User: What surface of the target does this antibody Fv cover? The target is large ribosomal subunit protein uL18 from Candidatus Berkelbacteria.

Target: MTRKNIRKIGVKNKIGQTMRPKLYVFRSNKEIYAQIIDGRSGKILVSASSLKIQDKKNKTQVAKIVGQKLAEKAKEASISQVIFNRRGYKYHGRVAALAEGARQSGLKF

Starting design: VH: QVQLVQSGAEVKKPGSSVKVSCKASGGSFSKYAINWVRQAPGQGLEWMGGILPIFGPTNYAQKFQGRVTITADKSTSTAYMELSSLRSEDTAVYYCARNNGPIESKEYGMDVWGQGTTVTVSS VL: QSVLTQPPSASGTPGQRVTISCSGSSSNIGRLNINWYQQLPGTAPKLLIYDNNKRPSGVPDRFSGSKSGTSASLAISGLQSEDEADYYCAASFNLFGRNVFGGGIKLTVL

The two are predicted to dock like this:
């Protein structure tokens, strides 16, 4: 494979990635929220939050449930692949649990 | 039923700062985005920025980036907009407004507005 | 970024149907939700239409919104004298995206 062909493949992959919907995560001390945004327009396609979950004793479990709900809504909207954006949060704790819940329910990122 | 009540009119000199408050009552505060919109005399509406108080992040119009700071105090259900380095063209009525849906909705109209705060910048 | 263009004025007579336009681009009107605001003299703006064509509670059904391609429209049927106001279109998206207002249009009821 020549260097020119390798660059063409890389450029196509980058263009494809910039068109993918973006998953943003937001959290506070008590709540967590995620939304999937159209990569071109910034319009919200689907979202899920912890706001109406009654049992919040285990914040990590709640975050996982929110990720599962998000992925189920994404499937209903025919969204299978996203770019994950943790918005500067570290990838651990509730952010990681949300991501894990979404992946377990079939969302690829 | 939700009401947004803003602080009173202010007269400022060029180069100074102004901080306008916006207190919510009669309804939910933290789960709705609060926007700031201004209107110079005889001119149209201009979006300045907004905040989602429950999580804290802000978004500012590029024109105001670096001069505007939007904050919120959940304990008092109050949002604030501070505009620094004031110029005469900053003379305007400043409105706060709440989005018509909570963060999970796809509805981003501003359905509740404060009464407006007149800021006059003059030498 | 995005510019939304409205004619500066429009007029109509009581009972008439009036259509107020908002012109933009594929990147704003074509992709984003459009809201409409009414501003009576000396008052704060009032939301008339959100999400292109939805009315908030309390807004009469003689107000309707639509969009097609790069253009959005507000229609007012059965025009009344109290409809004399400034009207703004706005493009908005999520809480972390831009909100952009059109320049406004003054509607005079003759």
């Amino acid at each position: 494979m020549t260097r020119k062909n390798i660059r063409k493949i890389g450029v196509k992959n980058k263009i494809g990635q910039t068109m993918r919907p973006k998953l943003y995560v937001f959290r506070s001390n008590k709540e967590i929220y995620a939304q999937i945004i159209d990569g071109r327009s910034g319009k919200i396609l689907v979202s899920a939050s912890s706001l109406k979950i009654q049992d919040k004793k285990n914040k990590t479990q709640v975050a996982k449930i929110v990720g599962q709900k998000l992925a189920e809504k994404a499937k209903e909207a025919s969204i299978s692949q996203v770019i994950f954006n943790r918005r500067g949060y570290k990838y651990h704790g509730r952010v990681a649990a949300l991501a894990e819940g979404a992946r377990q329910s079939g969302l690829k990122f | 039923q939700v009401q947004l009540v803003q602080s009173g009119a202010e007269v400022k000199k060029p180069g100074s700062s102004v901080k306008v408050s916006c207190k919510a009552s009669g309804g939910s505060f933290s789960k709705y985005a609060i926007n700031w919109v201004r209107q110079a005399p005889g001119q149209g509406l201009e979006w300045m920025g907004g905040i989602l108080p429950i999580f804290g992040p802000t978004n500012y119009a590029q024109k105001f980036q670096g001069r505007v700071t939007i904050t919120a105090d959940k304990s008092t259900s109050t949002a604030y907009m501070e505009l620094s380095s004031l110029r005469s063209e900053d003379t305007a009525v400043y409105y706060c407004a709440r989005n018509n849906g909570p963060i999970e909705s796809k509805e981003y109209g501003m359905d509740v507005w404060g009464q407006g705060t007149t800021v006059t910048v003059s030498s | 970024q995005s510019v939304l263009t409205q004619p500066p004025s429009a007029s109509g007579t009581p009972g008439q149907r009036v259509t107020i336009s908002c012109s933009g681009s594929s990147s704003n009107i074509g992709r984003l939700n459009i809201n409409w605001y009414q501003q009576l003299p000396g008052t704060a703006p009032k939301l008339l239409i959100y999400d292109n064509n939805k009315r908030p509670s309390g807004v009469p059904d003689r107000f309707s919104g639509s969009k097609s391609g790069t253009s959005a429209s507000l229609a007012i049927s059965g025009l009344q004298s109290e409809d004399e106001a400034d009207y703004y279109c706005a493009a908005s998206f999520n809480l972390f995206g831009r909100n952009v207002f059109g320049g406004g249009i003054k509607l005079t009821v003759l």

Model: The surface in question spans several strands and their neighboring loops, mostly between target F26 and K52, though the starting design has no reliable placement there. All structures and binding outcomes here are computed, and none has been measured. Numbering runs sequentially along each chain, and each design is compared with the parent, the best design so far.

User: Would you expect VH F55W to loosen the hold on the target?

Model: VH F55, in CDR-H2, has no dependable contacts in the unplaced parent. Yes, the predicted hold loosens. The tryptophan design also fails to settle, so contacts cannot explain the loss.

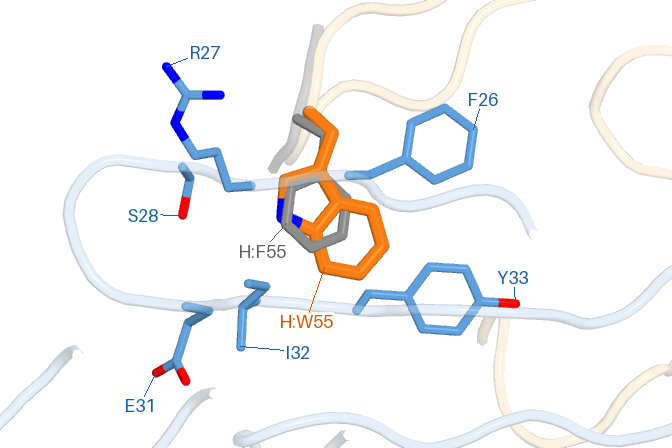
VH F55W near target F26, S28, E31 and Y33, with the old side chain gray, the new one orange and target residues blue. The close-ups each come from a single predicted structure, whose polar contacts are dashed; the text counts only contacts that most of the models share.

User: Does VL R31V improve binding, or is it a liability?

Model: VL R31, in CDR-L1, likewise has no assignable partner. The edit improves predicted binding, and this design becomes the parent. The Fv now takes a definite position, with valine against target S41. A small, uncharged side chain may suit this loop, which carries target R40 and K43.

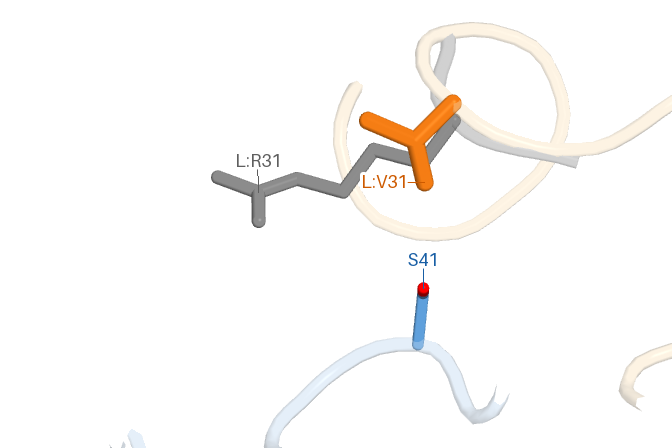
VL R31V beside target S41, with the old binder laid onto the new pose.

User: Assess whether VL L32Y damages binding.

Model: VL L32, in CDR-L1, rests against target S41 and K43. Predicted binding suffers badly. The Fv loses its defined position, perhaps because tyrosine is too bulky to fit against the loop.

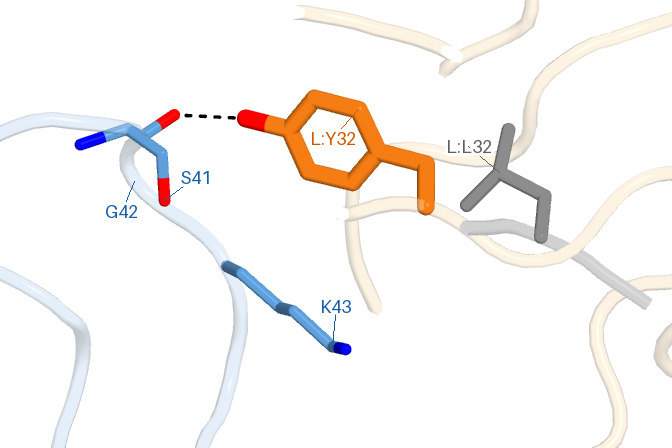
VL L32Y near target S41, G42 and K43.

User: Would VL R98P loosen the hold?

Model: VL R98, in CDR-L3, makes no consistent target contact. No, the modelled hold tightens greatly, and the edit is carried forward. Proline has no regular partner either, but the VH I103 backbone gains a hydrogen bond to target Y33, and VL N94 gains one to target Q35. VH K106 loses its bond to the target L45 backbone, and VL L32 leaves target S41. Proline may act indirectly by restricting the loop's shape.

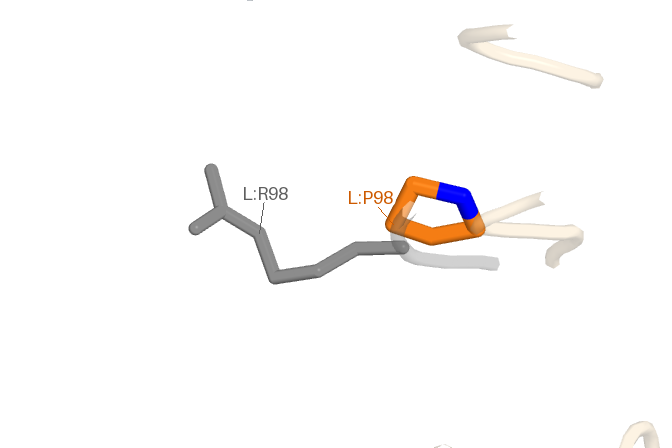
VL R98P, with no target residue close enough to be drawn.

User: Is VL V31R an improvement or a liability in this parent?

Model: VL V31 hydrogen-bonds through its backbone to target K43. Restoring arginine is a predicted liability. It forms a salt bridge with target D38 and lies against target R40 and S41. Repulsion from that R40 plausibly outweighs the salt bridge.

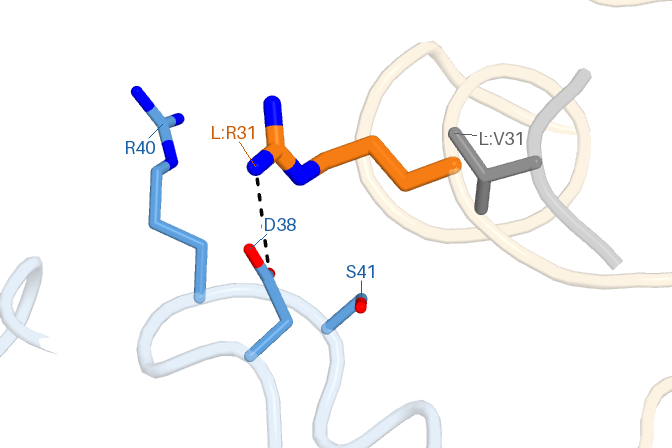
VL V31R near target D38, R40 and S41.

User: Does VL F93L damage binding?

Model: VL F93, in CDR-L3, leans on target S41. Computed binding suffers heavily. Leucine only grazes the target loop from S41 to I44, and VH E104 loses its hydrogen bond to the target S49 backbone. The larger ring may help seat the whole Fv.

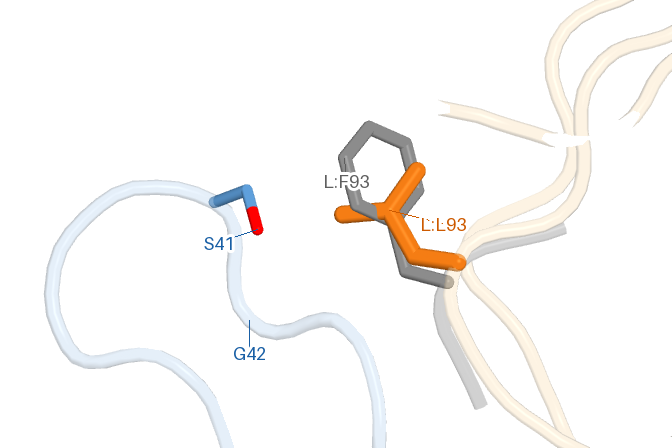
VL F93L beside target S41 and G42.

User: Would you expect VL F96L to weaken the grip?

Model: VL F96, in CDR-L3, sits against target F26. Yes, the predicted grip is far weaker. Leucine keeps no lasting contact, VH Y108 leaves target I44, and VL N94 loses its bond to target Q35. New hydrogen bonds to the target backbone, VL N94 to G42 and VH K106 to L45, apparently cannot replace the aromatic pairing.

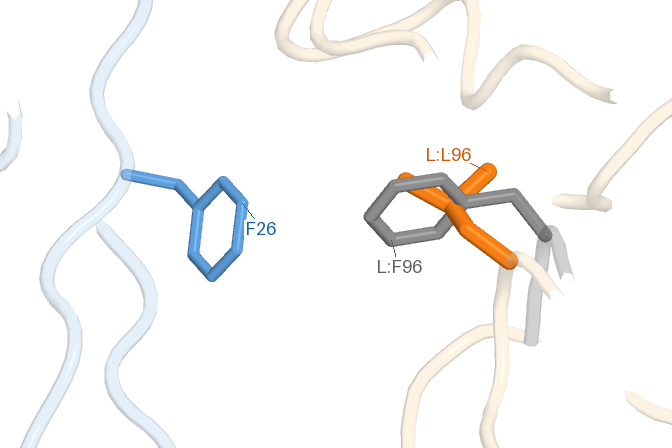
VL F96L beside target F26.

User: Does VL L95F help binding or hinder it?

Model: VL L95, in CDR-L3, just brushes target Y33, Q35 and I44. The edit hinders predicted binding. Phenylalanine presses against target Y33 and I44, but the VH I103 backbone loses its bond to that tyrosine. The added bulk seems to disrupt a more valuable contact.

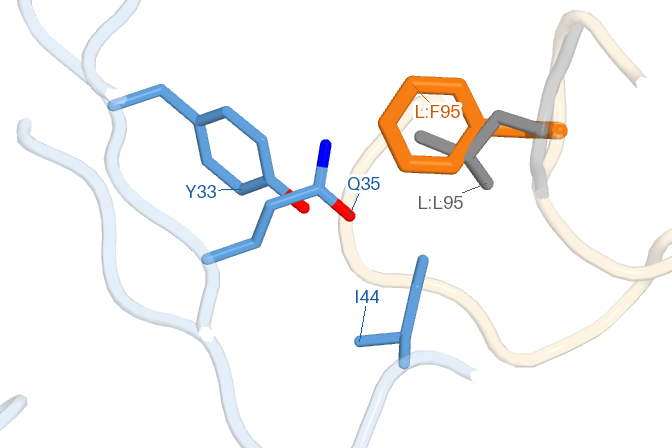
VL L95F near target Y33, Q35 and I44.

User: Assess whether VH P57K harms binding.

Model: VH P57, in CDR-H2, touches target F26. Predicted binding is about the same, and the parent stays. Lysine keeps that contact, and VH L52 also reaches target F26. Proline's ring appears dispensable here.

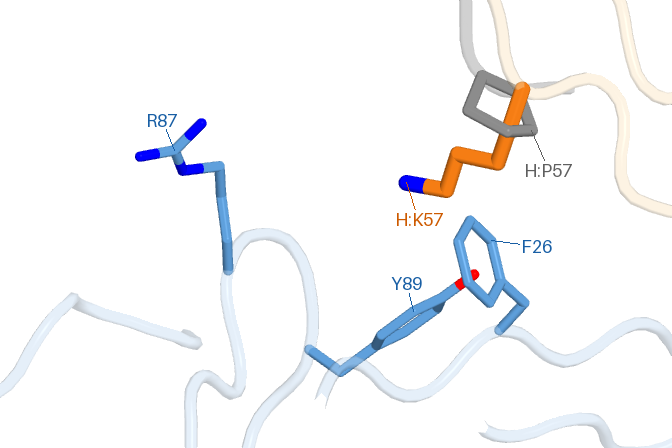
VH P57K near target F26, R87 and Y89.

User: Would VL L32K loosen the hold?

Model: VL L32 now lies against target K43. Yes, the modelled hold loosens sharply. No reliable placement remains, probably because a positive charge replaces a nonpolar side chain beside the target's lysine.

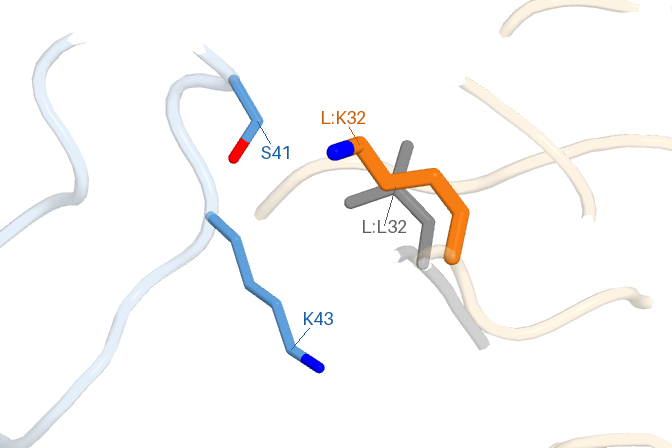
VL L32K near target S41 and K43.

User: Does VL L95G improve binding, or is it a liability?

Model: VL L95 has only glancing contact with target Y33, Q35 and I44. Glycine is a severe predicted liability. The Fv no longer settles on the target. Since phenylalanine also fares worse than leucine, this position may need enough side chain to steady the loop without crowding it.

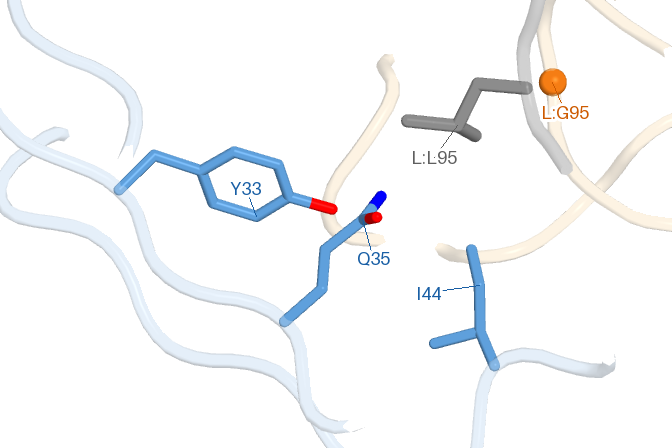
VL L95G near target Y33, Q35 and I44, with the variant laid onto the parent's pose.

User: Assess whether VL N94T damages binding.

Model: VL N94, in CDR-L3, hydrogen-bonds to target Q35 and rests on target I44. Expected binding suffers greatly. The binding position becomes uncertain. Threonine is also polar, but its short, branched side chain probably cannot reproduce the amide's reach and geometry.

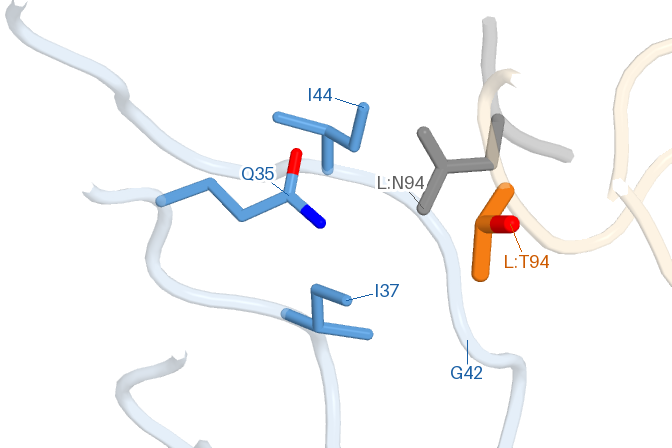
VL N94T near target Q35, I37, G42 and I44.

User: Would you expect VL F96R to loosen the hold?

Model: VL F96 meets the ring of target F26. Yes, the predicted hold is much looser. The design has no trustworthy placement. With both leucine and arginine failing, an aromatic ring seems to be what matters.

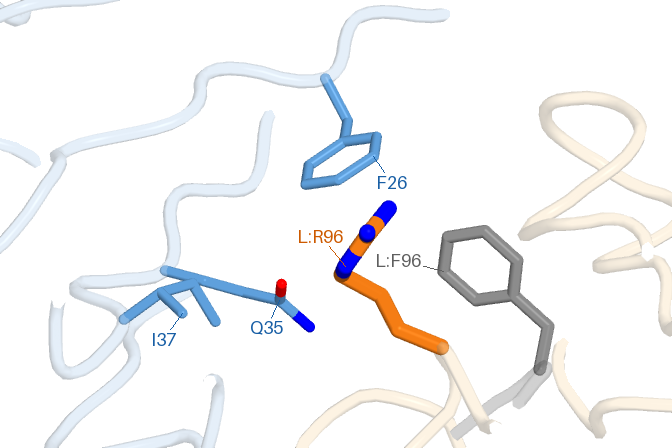
VL F96R near target F26, Q35 and I37, with the variant laid onto the parent's pose.

User: Is VH I54N a benefit or a liability?

Model: VH I54, in CDR-H2, sits against target E31. The edit is a large predicted liability. Asparagine only skims target S28, E31 and L51, although VH L52 gains contact with target Y33 and the VH E104 backbone bonds to target S47. Those gains probably cannot offset the loss of isoleucine's nonpolar packing.

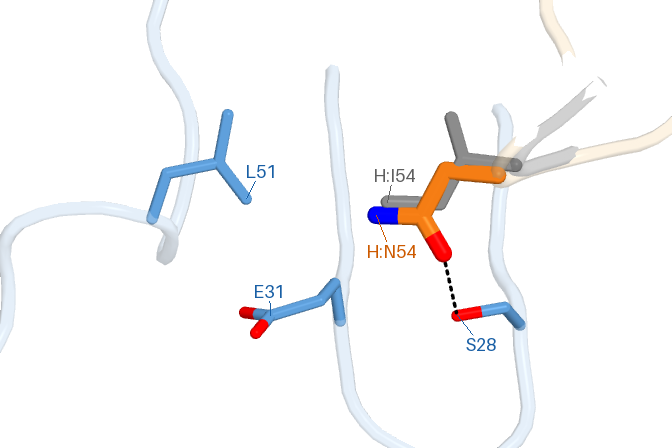
VH I54N near target S28, E31 and L51.

User: Assess whether VL L95V damages binding.

Model: VL L95 lightly touches target Y33, Q35 and I44. There is no damage; predicted binding improves, and the edit is kept. Valine itself only brushes target Y33 and Q35. Elsewhere, VH L52 gains contact with target F26 and Y33, and VH I54 with target L51, while VH E104 loses packing against target A48 and S49. Valine may let VH sit better while avoiding glycine's flexibility and phenylalanine's bulk.

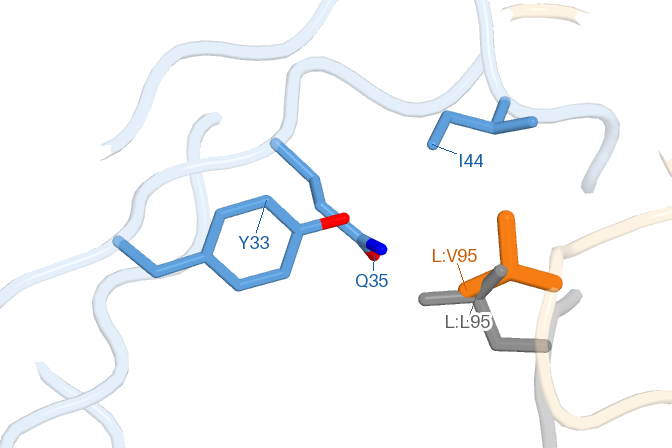
VL L95V near target Y33, Q35 and I44.

User: Which design is best overall?

Model: It is VL R31V+L95V+R98P, which has a confidently modelled interface and far better predicted binding than the start.

Final design: VH: QVQLVQSGAEVKKPGSSVKVSCKASGGSFSKYAINWVRQAPGQGLEWMGGILPIFGPTNYAQKFQGRVTITADKSTSTAYMELSSLRSEDTAVYYCARNNGPIESKEYGMDVWGQGTTVTVSS VL: QSVLTQPPSASGTPGQRVTISCSGSSSNIGVLNINWYQQLPGTAPKLLIYDNNKRPSGVPDRFSGSKSGTSASLAISGLQSEDEADYYCAASFNVFGPNVFGGGIKLTVL

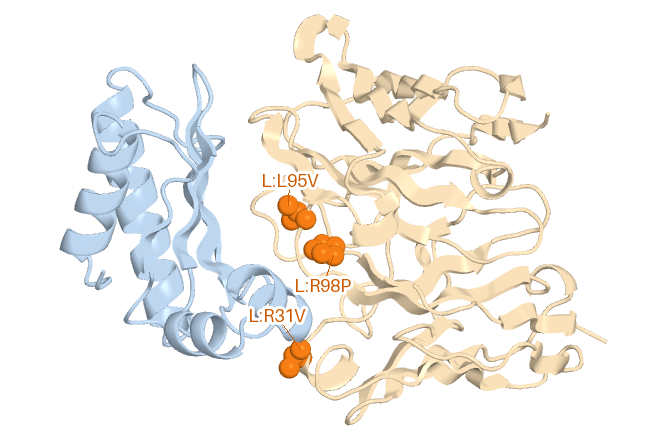
The whole final complex, with the target pale blue, the binder pale orange and side chains that differ from the start as orange spheres.

User: What does this target want from a binder?

Model: The predictions favor nonpolar cover over target F26, Y33 and L51, including an aromatic ring at VL 96 and a hydrophobic side chain at VH 54. VH L52, F55 and I103 share this patch, with F55 favored over tryptophan in the starting design, while VH 57 accepts proline or lysine.

They also favor asparagine at VL 94 to bond with target Q35. The VH I103 backbone bonds to target Y33, and VH E104 bonds to target S49 and forms a salt bridge with target K52, though no edit tests either VH position.

Along the target loop from S41 to I44, the preferred residues are VL V31, L32 and F93. VL V95 and P98 appear to help indirectly, by positioning other residues. The predictions argue against positive charge at VL 31, 32 or 96, bulky rings at VL 32 or 95, glycine at VL 95, and trading either ring at VL 93 or 96 for leucine.